A binder for the Cry22Aa Ig-like domain-containing protein of an unclassified Bacteroidota bacterium faced a mixed chemical problem. The site, built largely of strands, presented aromatic rings alongside backbone groups, hydroxyls and charges, so a partner had to cover nonpolar surface while satisfying the polar atoms beside it.

The target sequence was: MKHCFNSFLGCLIVCLMISCNKTEDPSDTIQPFITMKGDNPVWIRVGEAYTEPGAHAWDVNELGDTISISNMLTIDNNVNTDIIGGYRVIYNVKDASGNEAKPVVRNVYVNIF

The starting design, a minibinder of 68 residues, was: SYDYDSENEKEFLKVNRELSEVYLKLEKIGDPDAEKAKMLMKALMDNMDNPSAIKAIRLVVKKWKKKL

Predicted structure:
């Protein structure tokens, strides 16, 4: 109890917890982010195929180390190249700690030209 | 202050220049991080209105500058 308490209080100060005991440490202060592969916007002539190029997702710590979390991406792609219109392909990622990136959007335009 | 967005634009332009310089140095020495730097250059364009992403990329650029 006491050492736990001391550790708690002083450690709060310490919580400074710096290296080892950080609270809301780097992962809490740096959101993951997404970059799309390929062009944005994309123009498709009606009837032509759309191949979704994909995206990369990254997490970064305060030391500048990067971690690819592209395996955790979700891509909401409802492009229908048979129907003229504008489509929004939406990319989301949540890292293992539950931190969410700002969603990124690819605009896909299907038109006669 | 002139405009809130002007601070973000200044930060974006600075990071974009420094990242580009770091990319060229990494590529010249054959560092495998050159490919990641190229990907982050595109990430910076995709996130130019996202201050959090710009800051994260700046941290990566700082790390690379220390070894160059």
């Amino acid at each position: 109890m006491k050492h736990c308490f001391n550790s708690f209080l002083g450690c709060l100060i310490v919580c400074l917890m710096i290296s080892c005991n950080k609270t809301e440490d780097p992962s809490d202060t740096i959101q993951p982010f997404i970059t799309m592969k390929g062009d944005n916007p994309v123009w498709i002539r009606v009837g032509e195929a759309y191949t979704e190029p994909g995206a990369h997702a990254w997490d970064v710590n305060e030391l500048g180390d990067t971690i690819s979390i592209s395996n955790m991406l979700t891509i909401d792609n409802n492009v229908n190249t048979d129907i003229i219109g504008g489509y929004r392909v939406i990319y989301n990622v949540k890292d293992a700690s539950g931190n969410e990136a700002k969603p990124v959007v690819r605009n896909v335009y299907v038109n006669i030209f | 202050s002139y405009d809130y967005d002007s601070e973000n634009e200044k930060e974006f332009l600075k990071v974009n220049r420094e990242l580009s310089e770091v990319y060229l140095k990494l590529e010249k020495i054959g560092d495998p991080d050159a490919e990641k730097a190229k990907m982050l250059m595109k990430a910076l364009m995709d996130n130019m209105d996202n201050p959090s992403a710009i800051k994260a990329i700046r941290l990566v650029v700082k790390k690379w500058k220390k070894k160059l």

All structures and binding changes described here were predicted by computer, not measured at the bench.

At the start, the binder's second helix lay against target F33, T35 and W58 and hydrogen-bonded to the backbone of target I34 and M36. The following loop met target K102, and the third helix reached from target F33 to V60 and G64 through T66. Each mutant was made from the template, meaning the best design so far.

The N16M+R58K mutant was computed to be unfavorable. Neither N16 in the binder's first helix nor R58 in its third had held a steady target contact. The mutant could not be placed reliably on the target, and the contacts did not explain why.

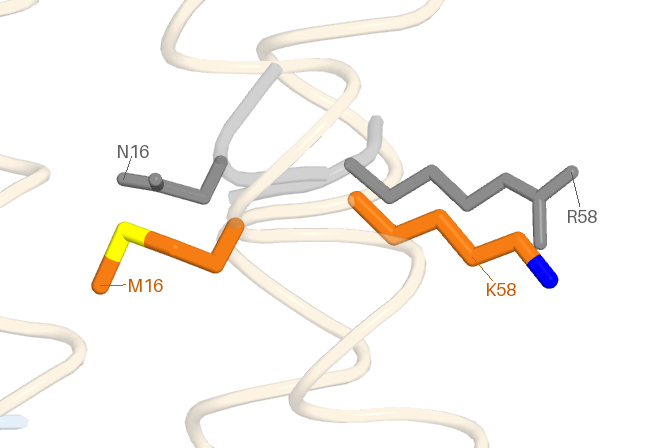
The N16M+R58K swaps, with old side chains gray and new ones orange; target residues, blue in close-ups, were too distant to draw. Here and below, any dashes link polar atoms that lie close in one sampled model; the text goes by what most predictions agree on, which may be fewer bonds.

The calculation disfavored N50D. In the binder's loop, N50 had rested against target K102. A carboxylate might seem a natural partner for that lysine, but no dependable binding geometry emerged.

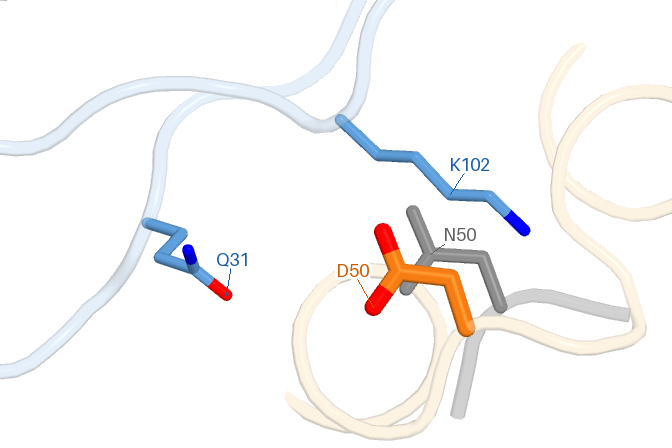
The N50D swap beside target Q31 and K102.

M45E+N50D+S52G was computed to be favorable and became the template. D50 stayed against target K102 and added a hydrogen bond to target Q31. E45 in the second helix, like the methionine before it, had no steady partner, while G52 in the third only grazed Q31, as serine had. Elsewhere, target T35 gained contact with binder K42 and lost its hydrogen bond to binder D46. Since N50D alone had been disfavored, one or both companion swaps evidently mattered.

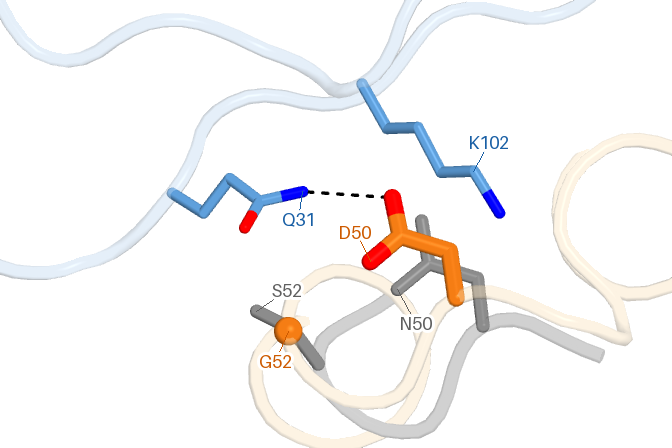
The N50D and S52G swaps with target Q31 and K102.

K36Y+D50W+V60L was strongly disfavored by the calculation. Binder K36 had hydrogen-bonded to target T66 and D50 to target Q31, while binder V60 had nestled against target V60, G64 and T66. Added bulk may have crowded these sites, but the mutant's placement was uncertain and no swap could be singled out.

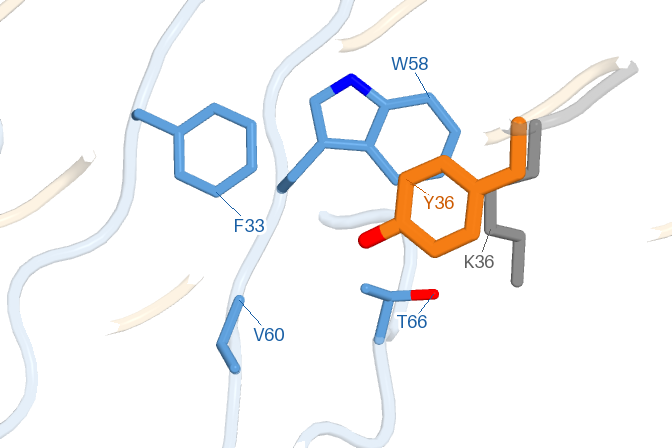
K36Y laid onto the earlier design's pose, with target F33, W58, V60 and T66.

The pair A43S+I57H was computed to be highly unfavorable. Binder A43 and I57 had converged on target F33 from the second and third helices, with A43 also touching target T35. No reliable complex was predicted, plausibly because polar groups made a poorer cover for the phenyl ring.

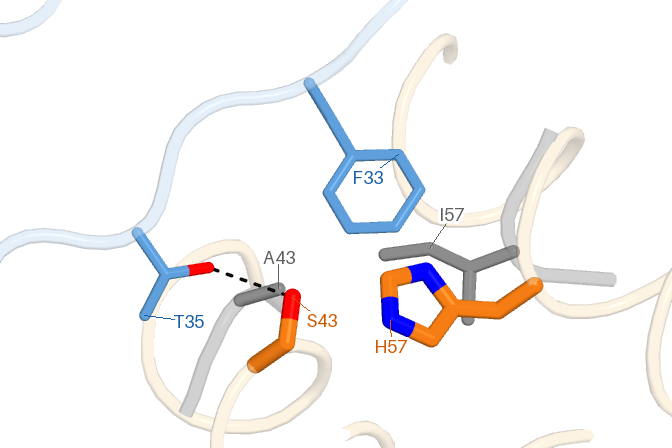
A43S+I57H near target F33 and T35.

W64Y was disfavored by the calculation. This tryptophan in the binder's third helix had no persistent target partner, so no lost contact accounted for the uncertain placement that came with tyrosine.

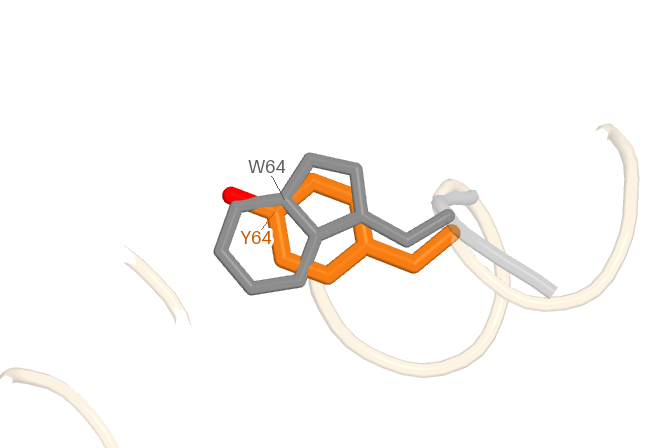
The W64Y swap, with no target residue near enough to draw.

For M41W+G52S, the computed effect was very unfavorable. Binder M41 in the second helix had made no steady contact, and G52 had only brushed target Q31. The mutant, which restored the original serine and added a bulky ring, had no clear binding mode, and either swap could have been responsible.

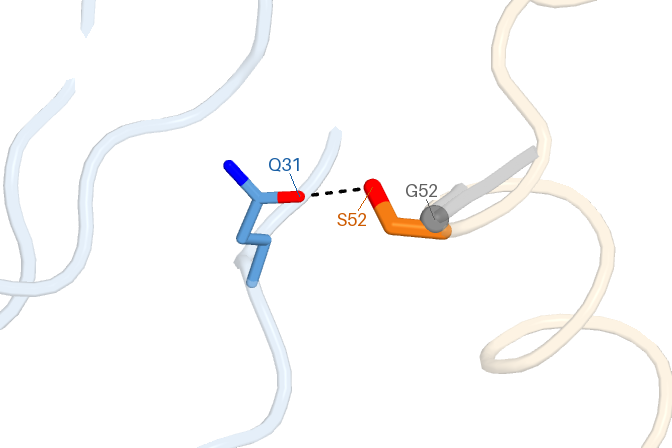
The G52S swap next to target Q31.

N47V was computed to be unfavorable. At the end of the binder's second helix, N47 had hydrogen-bonded to the backbone of target I34. A valine side chain cannot make that bond, which may explain why the complex became uncertain.

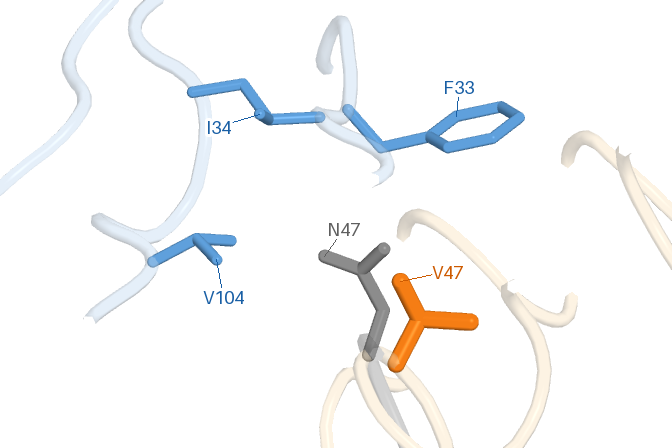
N47V with target F33, I34 and V104.

The calculation disfavored A43Y. The methyl group of binder A43 had fitted against target F33 and T35, and tyrosine yielded no trustworthy arrangement. Together with the earlier serine mutant, this suggested a position suited to something both small and nonpolar.

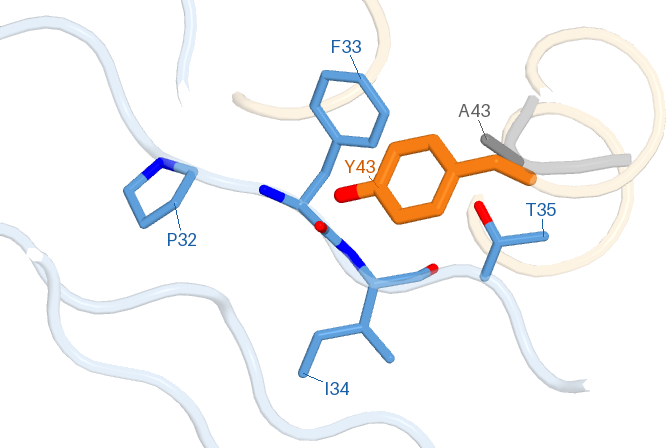
A43Y laid onto the earlier design's pose, with target P32, F33, I34 and T35.

D46H+N47W was computed to be strongly unfavorable. These neighbors on the binder's second helix had hydrogen-bonded to the backbone of target M36 and I34, respectively. The mutant could not be positioned with confidence. Both new rings can form hydrogen bonds, but probably not with the geometry of the short side chains they replaced.

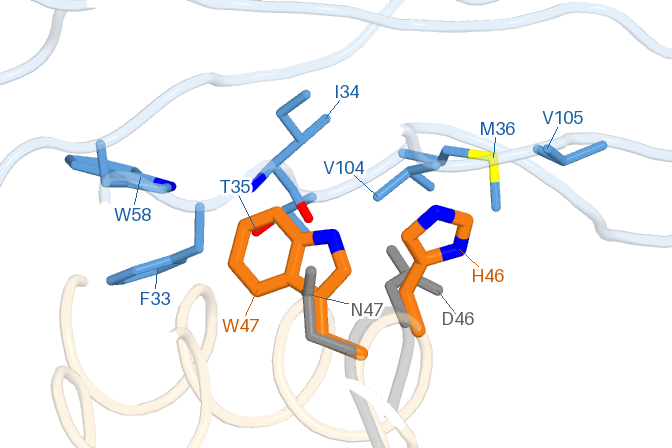
D46H+N47W laid onto the earlier design's pose, with target residues including I34, T35 and M36.

N47F was heavily disfavored by the calculation. A phenyl ring replaced the binder amide that had engaged the backbone of target I34, and no dependable complex remained. Valine, tryptophan and phenylalanine all lacked that amide, and the larger setbacks with the rings hinted at an extra cost of bulk.

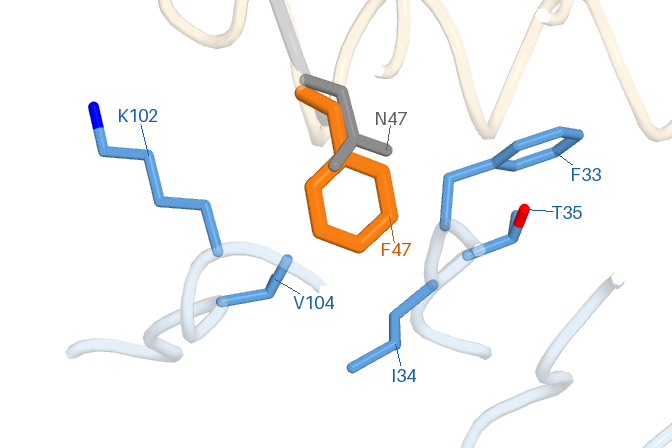
N47F laid onto the earlier design's pose, with target F33, I34, T35, K102 and V104.

V15L was favored by the calculation and was carried forward. Neither valine nor leucine at this position in the binder's first helix touched the target steadily. Leucine's greater preference for helices may have helped the fold, but the contacts offered no explanation.

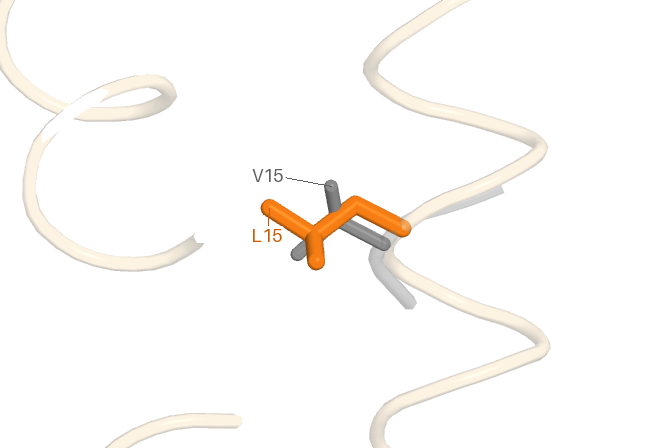
The V15L swap, with no target residue close enough to show.

The charge reversal K36E was computed to be favorable and entered the template. From the binder's second helix, glutamate touched and hydrogen-bonded to target T66 as lysine had, a threonine hydroxyl being able to donate or accept. Binder K63 also gained a hydrogen bond to the backbone of target G64, so the benefit may have come from a subtle reseating of that region.

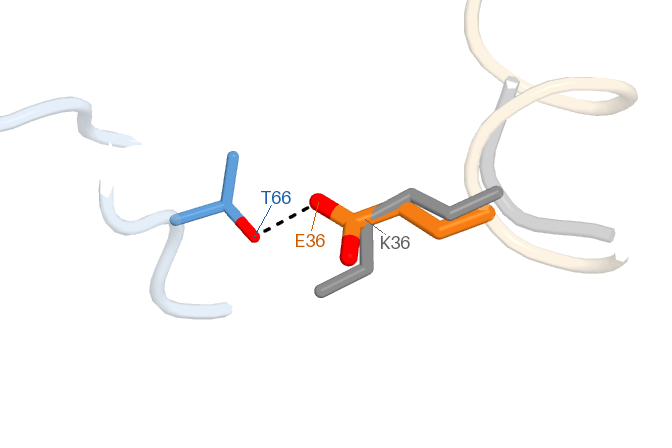
K36E beside target T66.

The calculation favored L24V, which was retained. This position in the binder's first helix had no steady target contact before or after. The backbone of binder D49, however, gained a hydrogen bond to target K102, perhaps through an adjustment in helix packing.

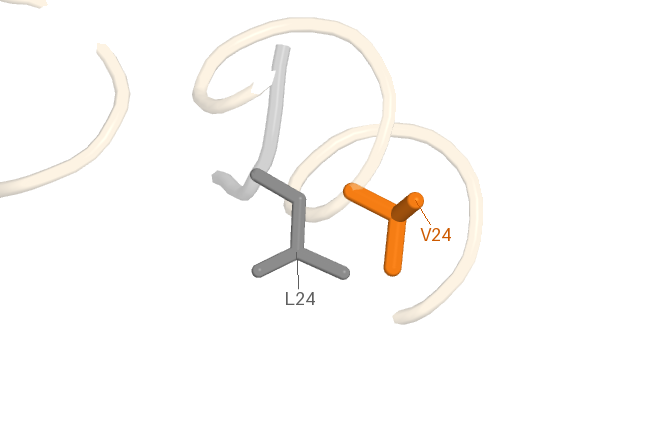
The L24V swap, too far from the target for any of its residues to appear.

V60T was computed to be highly unfavorable. Binder V60 in the third helix had lain against target V60, G64 and T66, and with threonine the placement became unreliable. Because the swap nearly preserved shape while trading a methyl for a hydroxyl, it pointed to a need for nonpolar surface here.

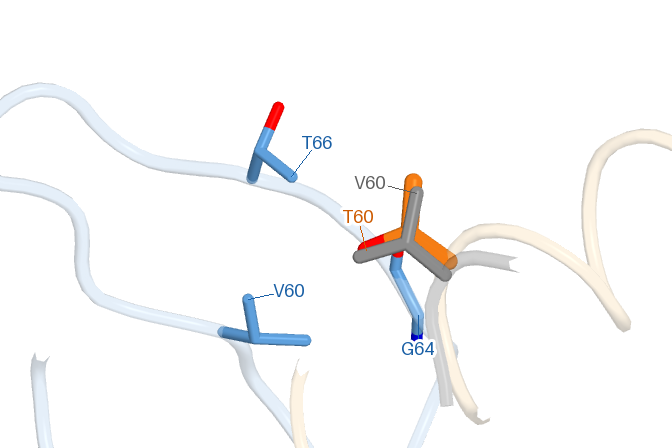
Binder V60T with target V60, G64 and T66.

R17E+W64Y was favored by the calculation, and both swaps joined the template. Neither position, in the first and third helices, contacted the target steadily before or after, but binder M39 gained contact with target F33. W64Y alone had been disfavored on an earlier template, so the difference could have reflected R17E or the swaps adopted in between.

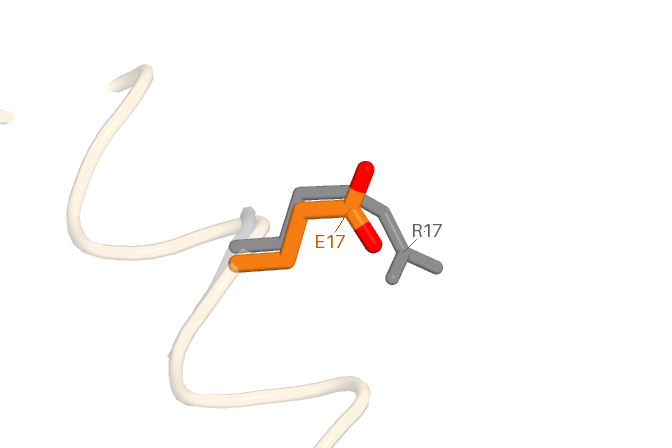
The R17E swap, with no target residue within drawing range.

K63L was strongly disfavored by the calculation. In the binder's third helix, K63 had formed a salt bridge with target D65 and a hydrogen bond to the backbone of target G64. Leucine still touched both residues but made neither bond, and binder M39 lost contact with target F33. Packing alone apparently could not replace the charged amine.

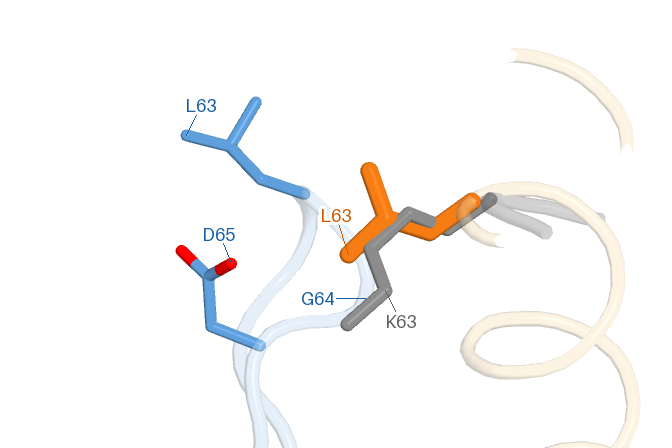
Binder K63L with target L63, G64 and D65.

The best design was therefore the template established by R17E+W64Y, carrying V15L+R17E+L24V+K36E+M45E+N50D+S52G+W64Y. It was computed to be far more favorable than the start, and its interface was predicted with confidence.

Its sequence was: SYDYDSENEKEFLKLNEELSEVYVKLEKIGDPDAEEAKMLMKALEDNMDDPGAIKAIRLVVKKYKKKL

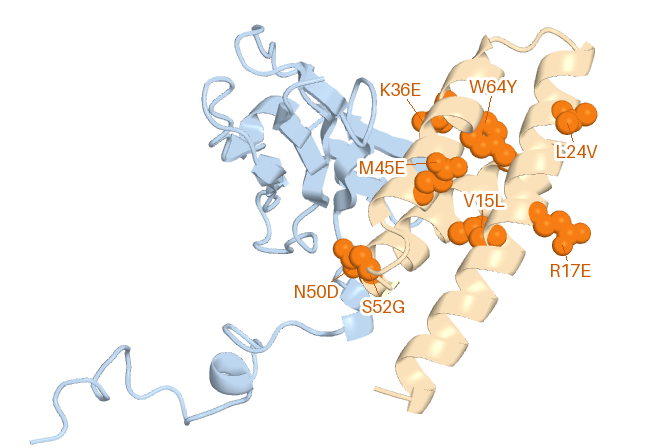
The final complex, with the target pale blue, the binder pale orange and side chains that differed from the start as orange spheres.

The predictions favored a binder that covered target F33 with nonpolar side chains, supplied by M39, L40, I57 and a small A43, and that set valine at binder position 60 against target V60, G64 and T66. Around these they favored well-matched polar groups: compact D46 and N47 for the backbone of target M36 and I34, E36 for target T66, and a positive K63 for target G64 and D65. Acidic binder residues D49 and D50 met target K102, although D50 was favored only in company with E45 and G52. Several gains came from swaps with no direct target contact, so the supporting first helix also merited attention. The changes to avoid, by these predictions, were polar groups in the nonpolar contacts, large rings at binder positions 43, 46 and 47, and hydrocarbon side chains in place of N47 or K63.